The starting design is a nanobody that sits against a largely helical, hydrophobic patch of the anti-sigma F factor antagonist from Clostridia. Residues are numbered sequentially along each chain, not by an antibody scheme.

Target: MLLNTVTMDGSLVVKVKGELDLLTAETFRNLVERELNRGRAQNLILDMEHVSFIDSSGLGVILGRYRRIREQGGTMAIVGVKPHVKRILELAGIMGIIKIYEETDQALADVN

Starting design: EVQLVESGGGLVQAGGSLRLSCVASGITSISDLMAWYRQPPGNERDWVATILGDFKAYADSVKGRFTVSRDNAKNTLYLQMNSLEPEDTATYYCWDLDHQIWGQGTLVTVSS

Here is the predicted structure of the unmutated complex.
């Protein structure tokens, strides 16, 4: 799993490549928490375009970031999901609590 | 071989309460992420609630009225439904993410 982060206009953009699962969830949690603790971002945009697989552990860390962002008054968005991953997000009810966009620019415009 | 069986459905007056159960067999534990869905007559399945560890999320239409919970020792997922309305009439299904299985459903009918 590879993670790249950038802060844009008060939003932390996290790009994830690979699998978000039991083996990778803790690394994802720790890095995103560290970036959020810097206090430069109110919102979180998770770019999942290159995520190939997700399980309960991966969804757990996504939902944990959702809770944290909501507690600080921000908005969380997801960008670019492959069809298989999108189906998992739909069945897990994520679409009912986190909006999914095609492009990062759409998400940045909506969360601000 | 893994099966989910919902129970607790029935006919109830508007304003009443029901508690649904979803019991798993053929596994040692239900997955960390479990969800409730419902399918109103003639319609598609709609997300109702998700539980993952201590995290719980609900569709807006049931927020404050429904509570999801679990008993891992019994491999059982619960849905407590209070202040029921005729629009809550549906077949209710449980879903297990990591096992990728649905239950058979239990019918809830709410009369006015």
């Amino acid at each position: 799993m590879l993670l790249n982060t950038v802060t844009m206009d008060g939003s932390l953009v996290v790009k994830v490549k690979g699998e978000l699962d039991l083996l990778t969830a803790e690394t994802f949690r720790n890095l995103v928490e560290r970036e959020l603790n810097r206090g430069r971002a109110q919102n979180l945009i998770l770019d999942m375009e290159h995520v190939s697989f997700i399980d309960s552990s991966g969804l757990g860390v996504i939902l944990g970031r959702y809770r944290r962002i909501r507690e600080q008054g921000g908005t969380m968005a997801i960008v670019g999901v492959k069809p298989h991953v999108k189906r998992i997000l739909e069945l897990a009810g994520i679409m009912g609590i986190i909006k999914i966009y095609e492009e990062t620019d759409q998400a940045l415009a909506d969360v601000n | 071989e893994v099966q989910l069986v919902e129970s607790g459905g029935g006919l109830v007056q508007a304003g009443g309460s029901l508690r649904l159960s979803c019991v798993a067999s053929g596994i040692t534990s239900i997955s960390d992420l479990m969800a409730w869905y419902r399918q109103p007559p003639g319609n598609e399945r709609d997300w109702v609630a998700t539980i993952l560890g201590d995290f719980k999320a609900y569709a807006d239409s049931v927020k404050g009225r429904f509570t999801v919970s679990r008993d891992n020792a019994k491999n059982t997922l619960y849905l407590q439904m209070n202040s029921l309305e005729p629009e809550d009439t549906a077949t209710y299904y449980c879903w297990d993410l990591d096992h990728q299985i649905w239950g058979q459903g239990t019918l809830v009918t709410v009369s006015s």

The binder's framework residues Y37, W47 and W102, with W95 of CDR3, gather around target L91 and G93. Binder Y37 and T50 hydrogen-bond to the backbone of target E90, L91 and A92. Binder L33, L52 and F55 cover a surface that includes target L59, G60 and L63, while binder L97 and D98 meet target S56.

All structures and binding changes here come from computer prediction, not from the lab. Each candidate makes replacements in the binder and is compared with the working design, the best so far.

## Candidate 1

Problem: What does L33R+F55I+W95G, one replacement per CDR, do?

Solution: It ranks far worse, and the binder cannot be reliably placed. Binder L33 lay against target L59 and A92, F55 against target L63, Y66 and I97, and W95 against target L91. Disturbing three hydrophobic contacts at once probably costs too much.

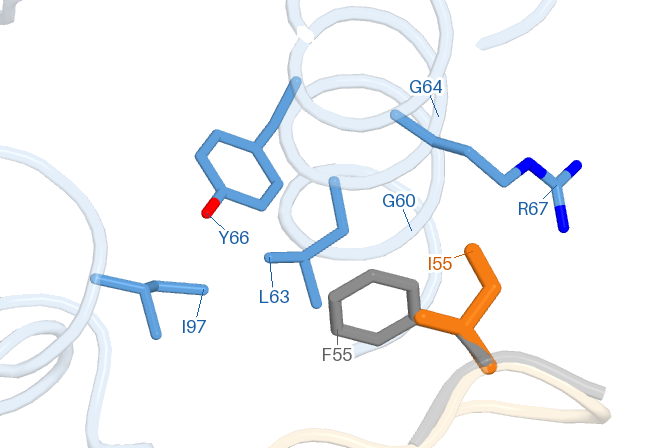
F55I overlaid on the earlier pose near target L63, Y66 and I97, with the old side chain gray, the new one orange and target residues blue. Only one of the repeated predictions is pictured each time, with dashes for its possible hydrogen bonds; the description keeps to bonds found in a majority of the models.

## Candidate 2

Problem: How does the more polar pair A57S+L97H fare?

Solution: It ranks far lower, with no dependable binding position. Binder A57 in CDR2 grazed target I97, and binder L97 in CDR3 rested on target S56. Polar groups may suit these spots poorly, though neither replacement is tested alone.

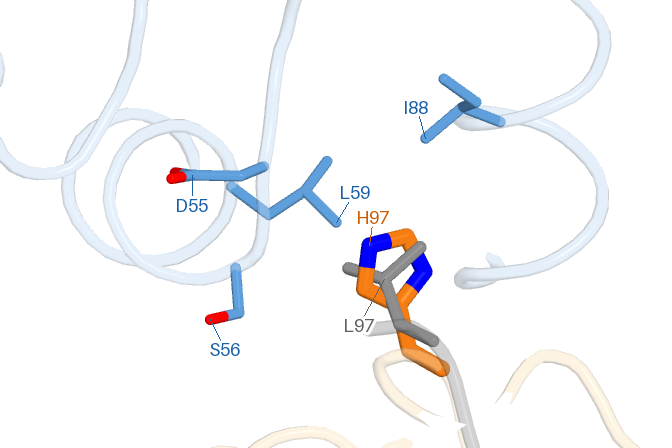
L97H with target D55, S56, L59 and I88.

## Candidate 3

Problem: What follows from D32P+A35V in CDR1?

Solution: It ranks far better and becomes the working design. Binder P32 rests on target S56, which aspartate only brushed, and V35 reaches target A92, where alanine grazed target L91. Binder L97 gains target L59, while L52 loses target L63. Proline may stiffen the loop and valine fill a gap, but they share the credit.

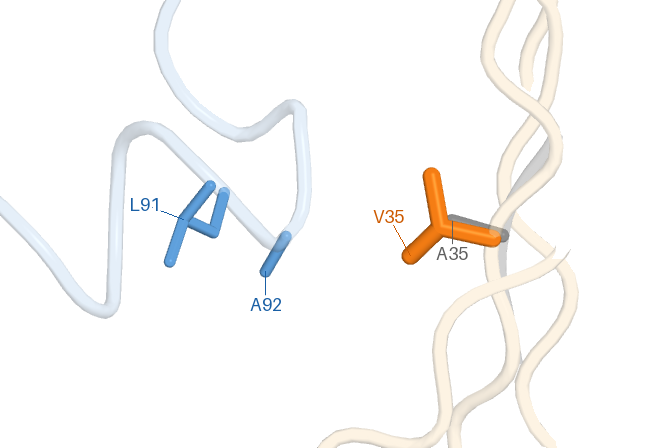
A35V beside target L91 and A92.

## Candidate 4

Problem: What about two valines, A57V+D98V?

Solution: Computed binding goes down. Binder V57 touches target I97 as alanine did, but V98 cannot make the aspartate's hydrogen bonds to target S56. Binder P32 also leaves target S56, and L33 and V35 leave target A92. These losses apparently outweigh gains elsewhere.

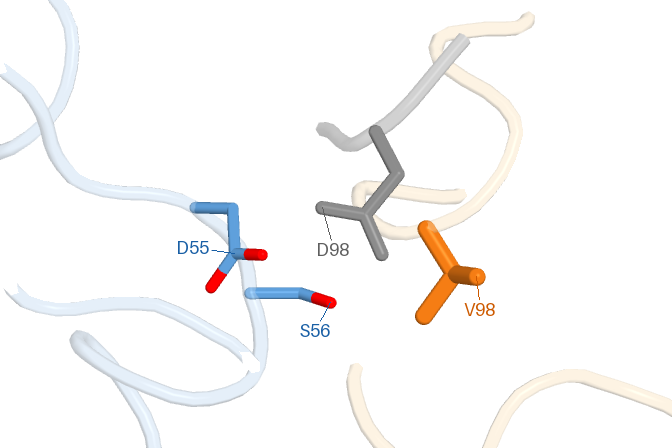
D98V near target D55 and S56.

## Candidate 5

Problem: How does A57I+L97G compare, enlarging one side chain and removing another?

Solution: The pair is computed to be favorable and is carried forward. Binder I57 keeps the contact with target I97, while G97 gives up leucine's contacts with target D55, S56 and L59. Binder T50, L52 and F55 gain target A92, L63 and G64 respectively, as CDR1 loses some contacts. CDR2 may be seating more closely.

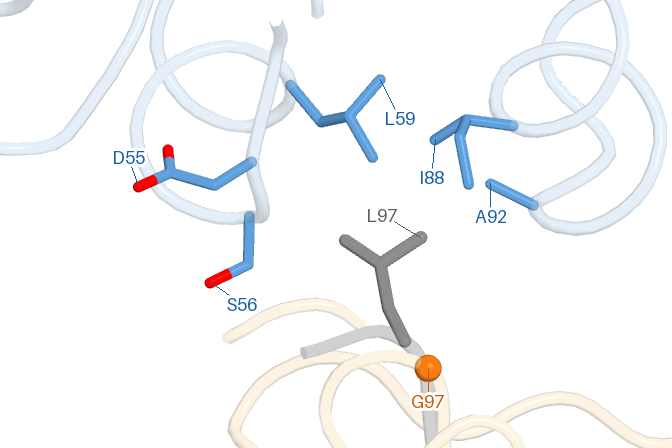
L97G with target D55, S56 and L59.

## Candidate 6

Problem: Where does L52Y+I57P in CDR2 rank?

Solution: It ranks lower. Binder L52 spanned target L59, G60 and L63, but tyrosine keeps only G60, suggesting that a flat ring fits this helix less well. Binder P57 still meets target I97. A new salt bridge from binder D54 to target R67 is not enough to compensate.

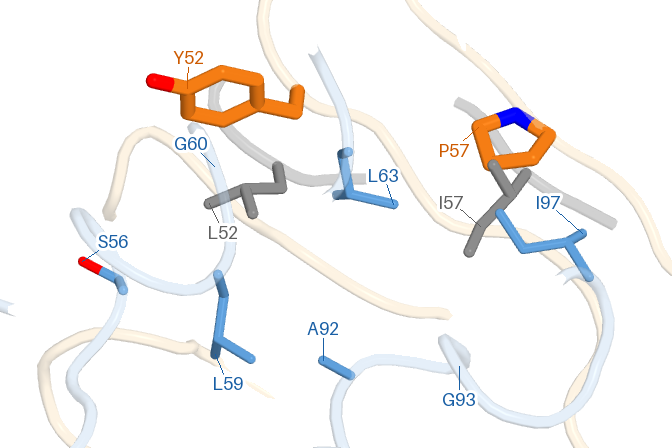
L52Y+I57P with target L59, G60, L63 and I97.

## Candidate 7

Problem: What is the effect of G53F+K56T in CDR2?

Solution: The ranking is about the same, so the working design stays. Binder F53 lies over target S56, S57 and G60, where glycine had no lasting contact. Binder position 56 stays off the target either way. The contacts do not explain why the added coverage brings no gain.

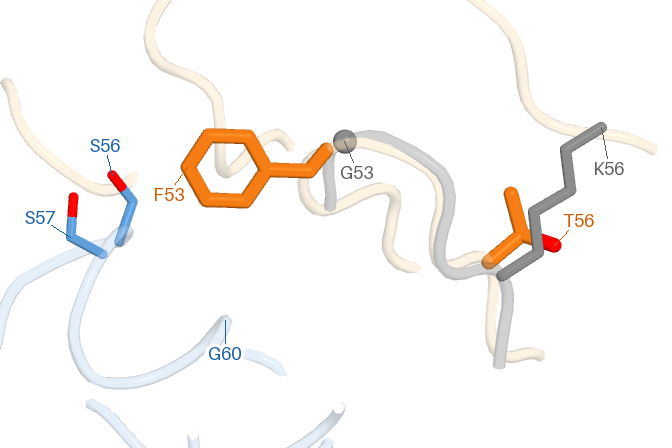
G53F+K56T with target S56, S57 and G60.

## Candidate 8

Problem: How do the larger side chains of T50M+D54F fare?

Solution: Computed binding holds roughly level, and the pair is not kept. Binder M50 loses threonine's hydrogen bond to the target A92 backbone, but binder W47 forms one there, perhaps compensating. Binder F54 finds no stable partner, and the aspartate had only skimmed target R67.

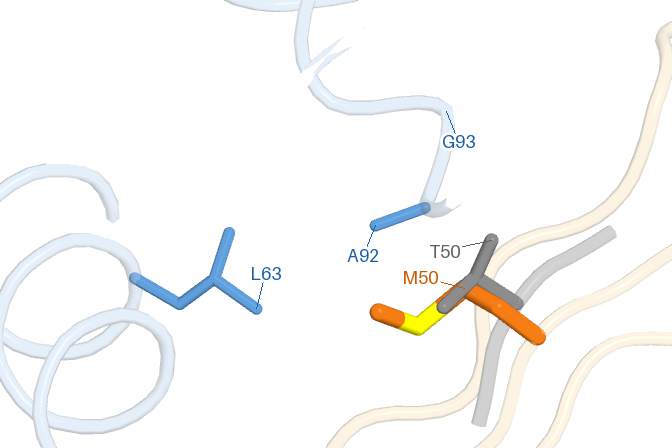
T50M near target L63, A92 and G93.

## Candidate 9

Problem: What happens when V35A+I57A restores two starting alanines?

Solution: It ranks far worse. Binder A35 loses valine's light touch on target L91 and A92. Binder A57 still meets target I97, but F55 trades target G64 and R67 for target I97. One or both larger side chains probably help position their neighbors.

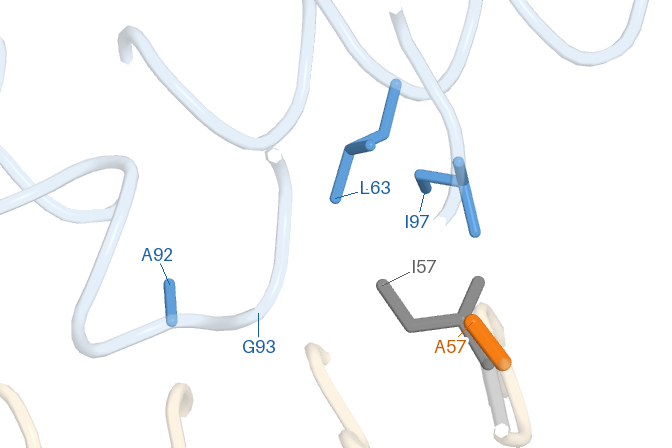
I57A near target L63, A92 and I97.

## Candidate 10

Problem: What comes of I57Q+D98K?

Solution: Computed binding drops sharply. Binder Q57 retains target I97 and adds target Y66, but brings a polar amide to a hydrophobic spot. Binder K98 reverses the charge and loses the hydrogen bond to target S56. Either could be responsible.

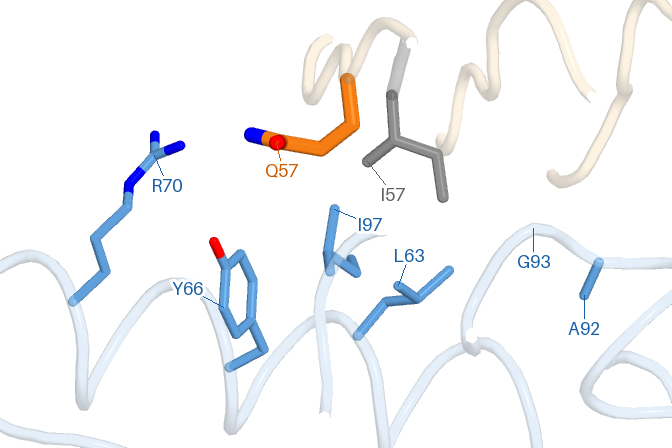
I57Q with target L63, Y66 and I97.

## Candidate 11

Problem: How does L33Y+T50Y+W95I, spanning all three CDRs, rank?

Solution: It ranks far lower, and its placement is uncertain. Binder L33 and T50 both touched target A92, and W95 lay on target L91. Two tyrosines may crowd the small alanine, while isoleucine offers less surface than tryptophan.

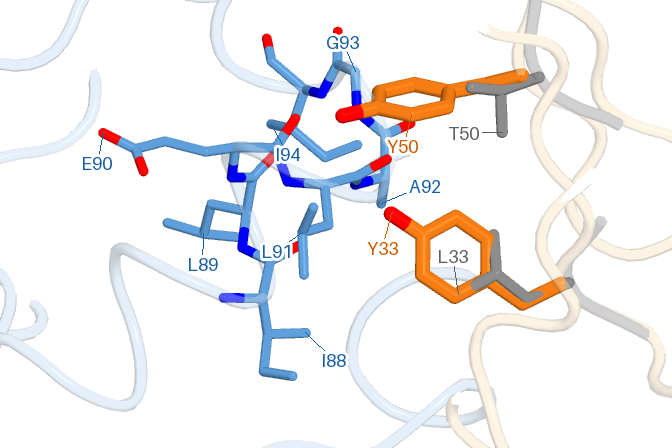
L33Y+T50Y overlaid on the earlier pose near target L91, A92 and G93.

## Candidate 12

Problem: What about L33M+T50Y, which leaves binder W95 alone?

Solution: This is computed to be strongly unfavorable, again with no reliable placement. Since methionine is a fairly mild substitute for leucine, suspicion falls on the rigid ring at binder position 50, where threonine bonded to the target A92 backbone. It is not isolated, however.

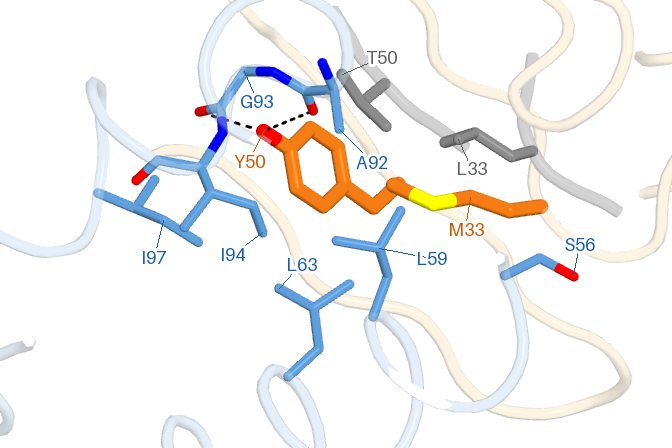
T50Y+L33M with target L59, L63 and A92.

## Candidate 13

Problem: What does moving an acidic group through T50D+D98S do?

Solution: It ranks far worse, and the binder adopts a different pose. Binder D50 leaves target A92 for a salt bridge with target R67. Binder S98 grazes target R70, where aspartate had bonded to target S56. A charge at position 50 may be ill suited to the original, largely nonpolar seat.

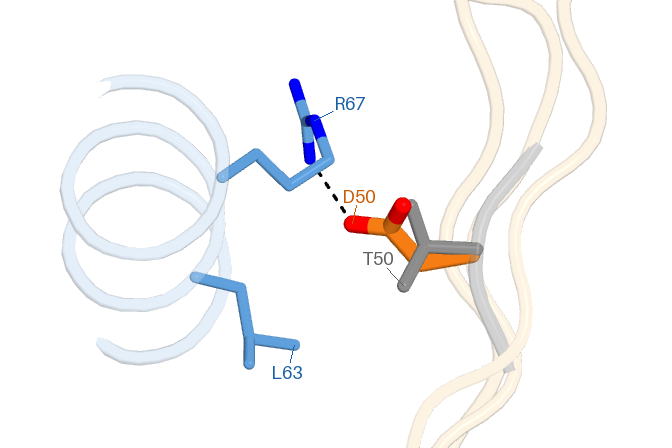
T50D near target L63 and R67, with the old binder overlaid on the new pose.

## Candidate 14

Problem: How does the charged set F55E+D98E+H99R compare?

Solution: It ranks about level and is not adopted. Binder E55 gives up phenylalanine's contacts with target G60 and G64, but keeps target L63 and forms a salt bridge with target R67, plausibly an even trade. Binder E98 preserves the hydrogen bond to target S56, and position 99 remains away from the target.

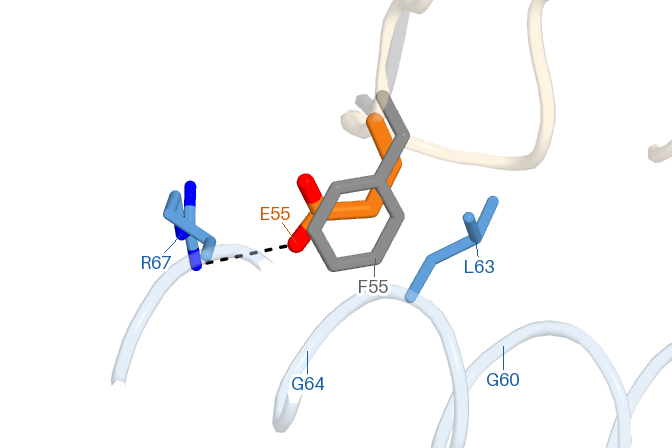
F55E with target G60, L63, G64 and R67.

## Candidate 15

Problem: What follows from the bulkier F55W+D98R?

Solution: Computed binding falls steeply, and no trustworthy pose emerges. Binder F55 lay along target G60, L63, G64 and R67, where tryptophan may not fit. Arginine also replaces the acidic binder side chain that bonded to target S56.

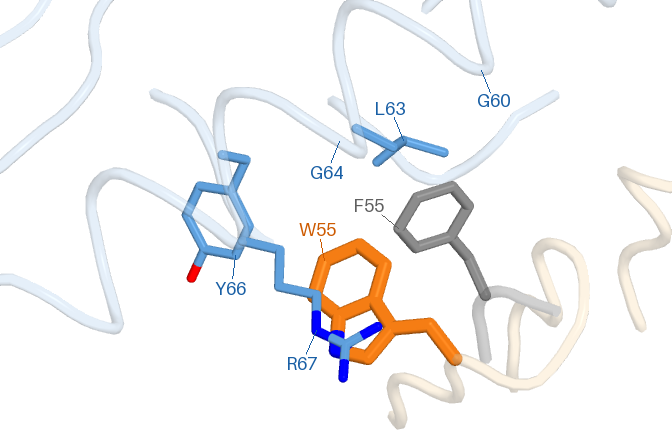
F55W with target G60, L63, G64 and R67.

## Candidate 16

Problem: How does G53F+K56T+D98E, a combination of replacements seen earlier, fare?

Solution: It ranks better and becomes the working design. Binder F53 covers target S56 and S57, and T56 stays clear. Only D98E separates this from candidate 7, so it tips the balance in this setting. Yet binder E98 loses the hydrogen bond to target S56 and has no lasting contact, leaving its benefit unexplained.

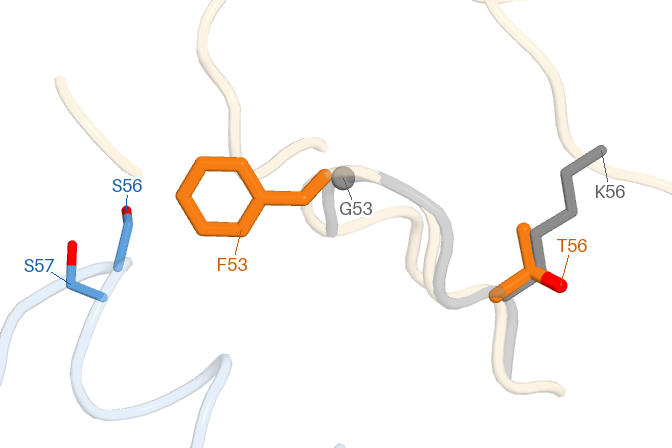
G53F+K56T beside target S56 and S57.

## Candidate 17

Problem: What do the smaller side chains of L52T+F53L do?

Solution: The candidate ranks far lower. Binder L52 touched target S56, L59, G60 and L63, whereas threonine only skims the last two. Binder L53 loses the ring's contacts with target S56 and S57. Together they probably leave too much of this helix uncovered.

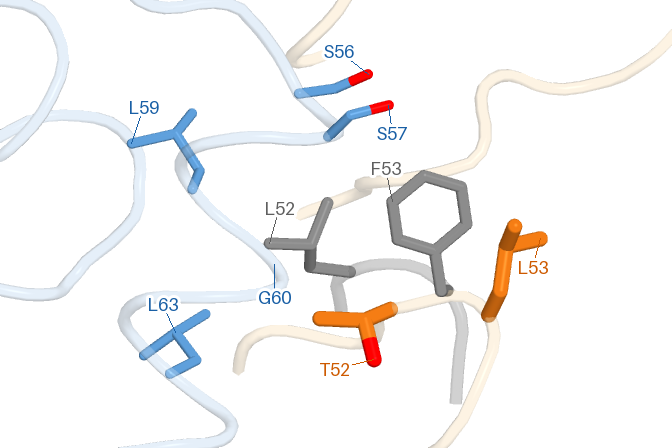
L52T+F53L with target S56, S57, L59, G60 and L63.

## Candidate 18

Problem: Where do the polar rings of T50H+F53Y rank?

Solution: They rank far worse, with the binder's position unresolved. Binder T50 bonded to target A92, and F53 covered target S56 and S57. As with tyrosine earlier, a ring may not fit at position 50, although the added hydroxyl at 53 could also matter.

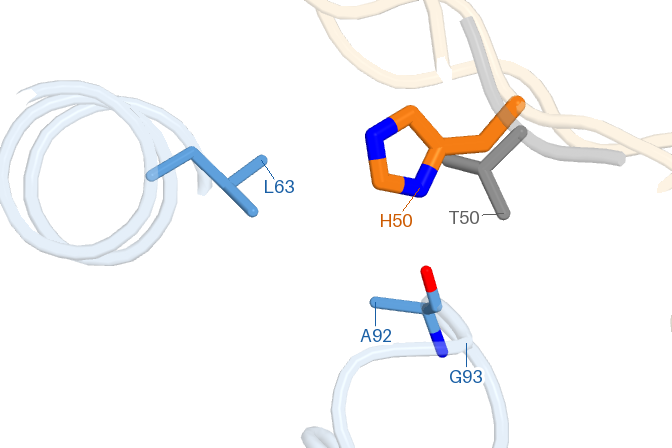
T50H near target L63, A92 and G93.

## Candidate 19

Problem: What is the result of L33V+L52F+Y58P?

Solution: Computed binding goes down sharply. Binder position 33 shifts from target A92 to target L59 and L63, while F52 loses leucine's contacts with target S56 and L59. Binder position 58 stays off the target, though proline could distort its backbone. As in candidate 6, a ring at 52 covers less of the helix.

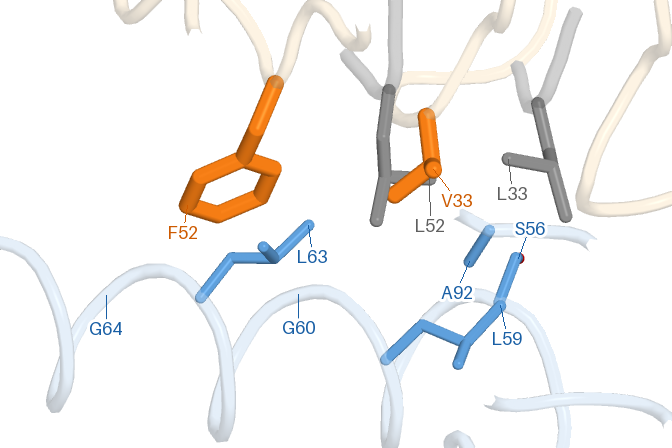
L52F+L33V with target L59, G60, L63 and A92.

## What the target wants

The best design overall is candidate 16, which carries D32P+A35V+G53F+K56T+A57I+L97G+D98E. It ranks far better than the start, and its interface is predicted with confidence.

Final design: EVQLVESGGGLVQAGGSLRLSCVASGITSISPLMVWYRQPPGNERDWVATILFDFTIYADSVKGRFTVSRDNAKNTLYLQMNSLEPEDTATYYCWDGEHQIWGQGTLVTVSS

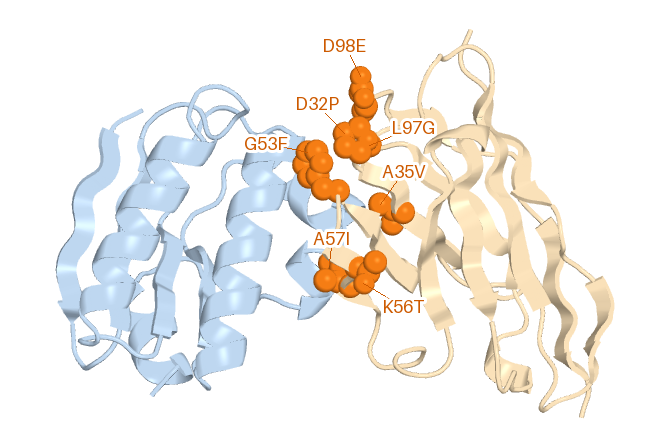
The whole final complex, with the target pale blue, the binder pale orange and the side chains that differ from the start as orange spheres.

The predictions favor a mostly hydrophobic binder face anchored by backbone hydrogen bonds. Around target E90 to G96, binder Y37, W95 and W102 supply aromatic cover for target L91, and W47 lies over target G93 and G96. Binder Y37 and T50 provide the hydrogen bonds, and L33 and T50 sit against target A92.

Along the target helix from S56 to R67, the favored binder residues are leucine at 52 and phenylalanine at 53 and 55, with glutamate at 55 apparently tolerated beside target R67. Isoleucine is favored at binder position 57, facing target I97. Binder P32, V35 and G97 belong to favorable pairs, and an acidic residue is preferred at 98 even without a direct contact.

The predictions disfavor rings or a negative charge at binder position 50, rings or threonine at 52, small or polar residues at 57, and neutral or positive residues at 98. Every candidate altering binder L33 or W95 also ranks far worse. Because all replacements come in groups, these preferences for single positions remain inferences.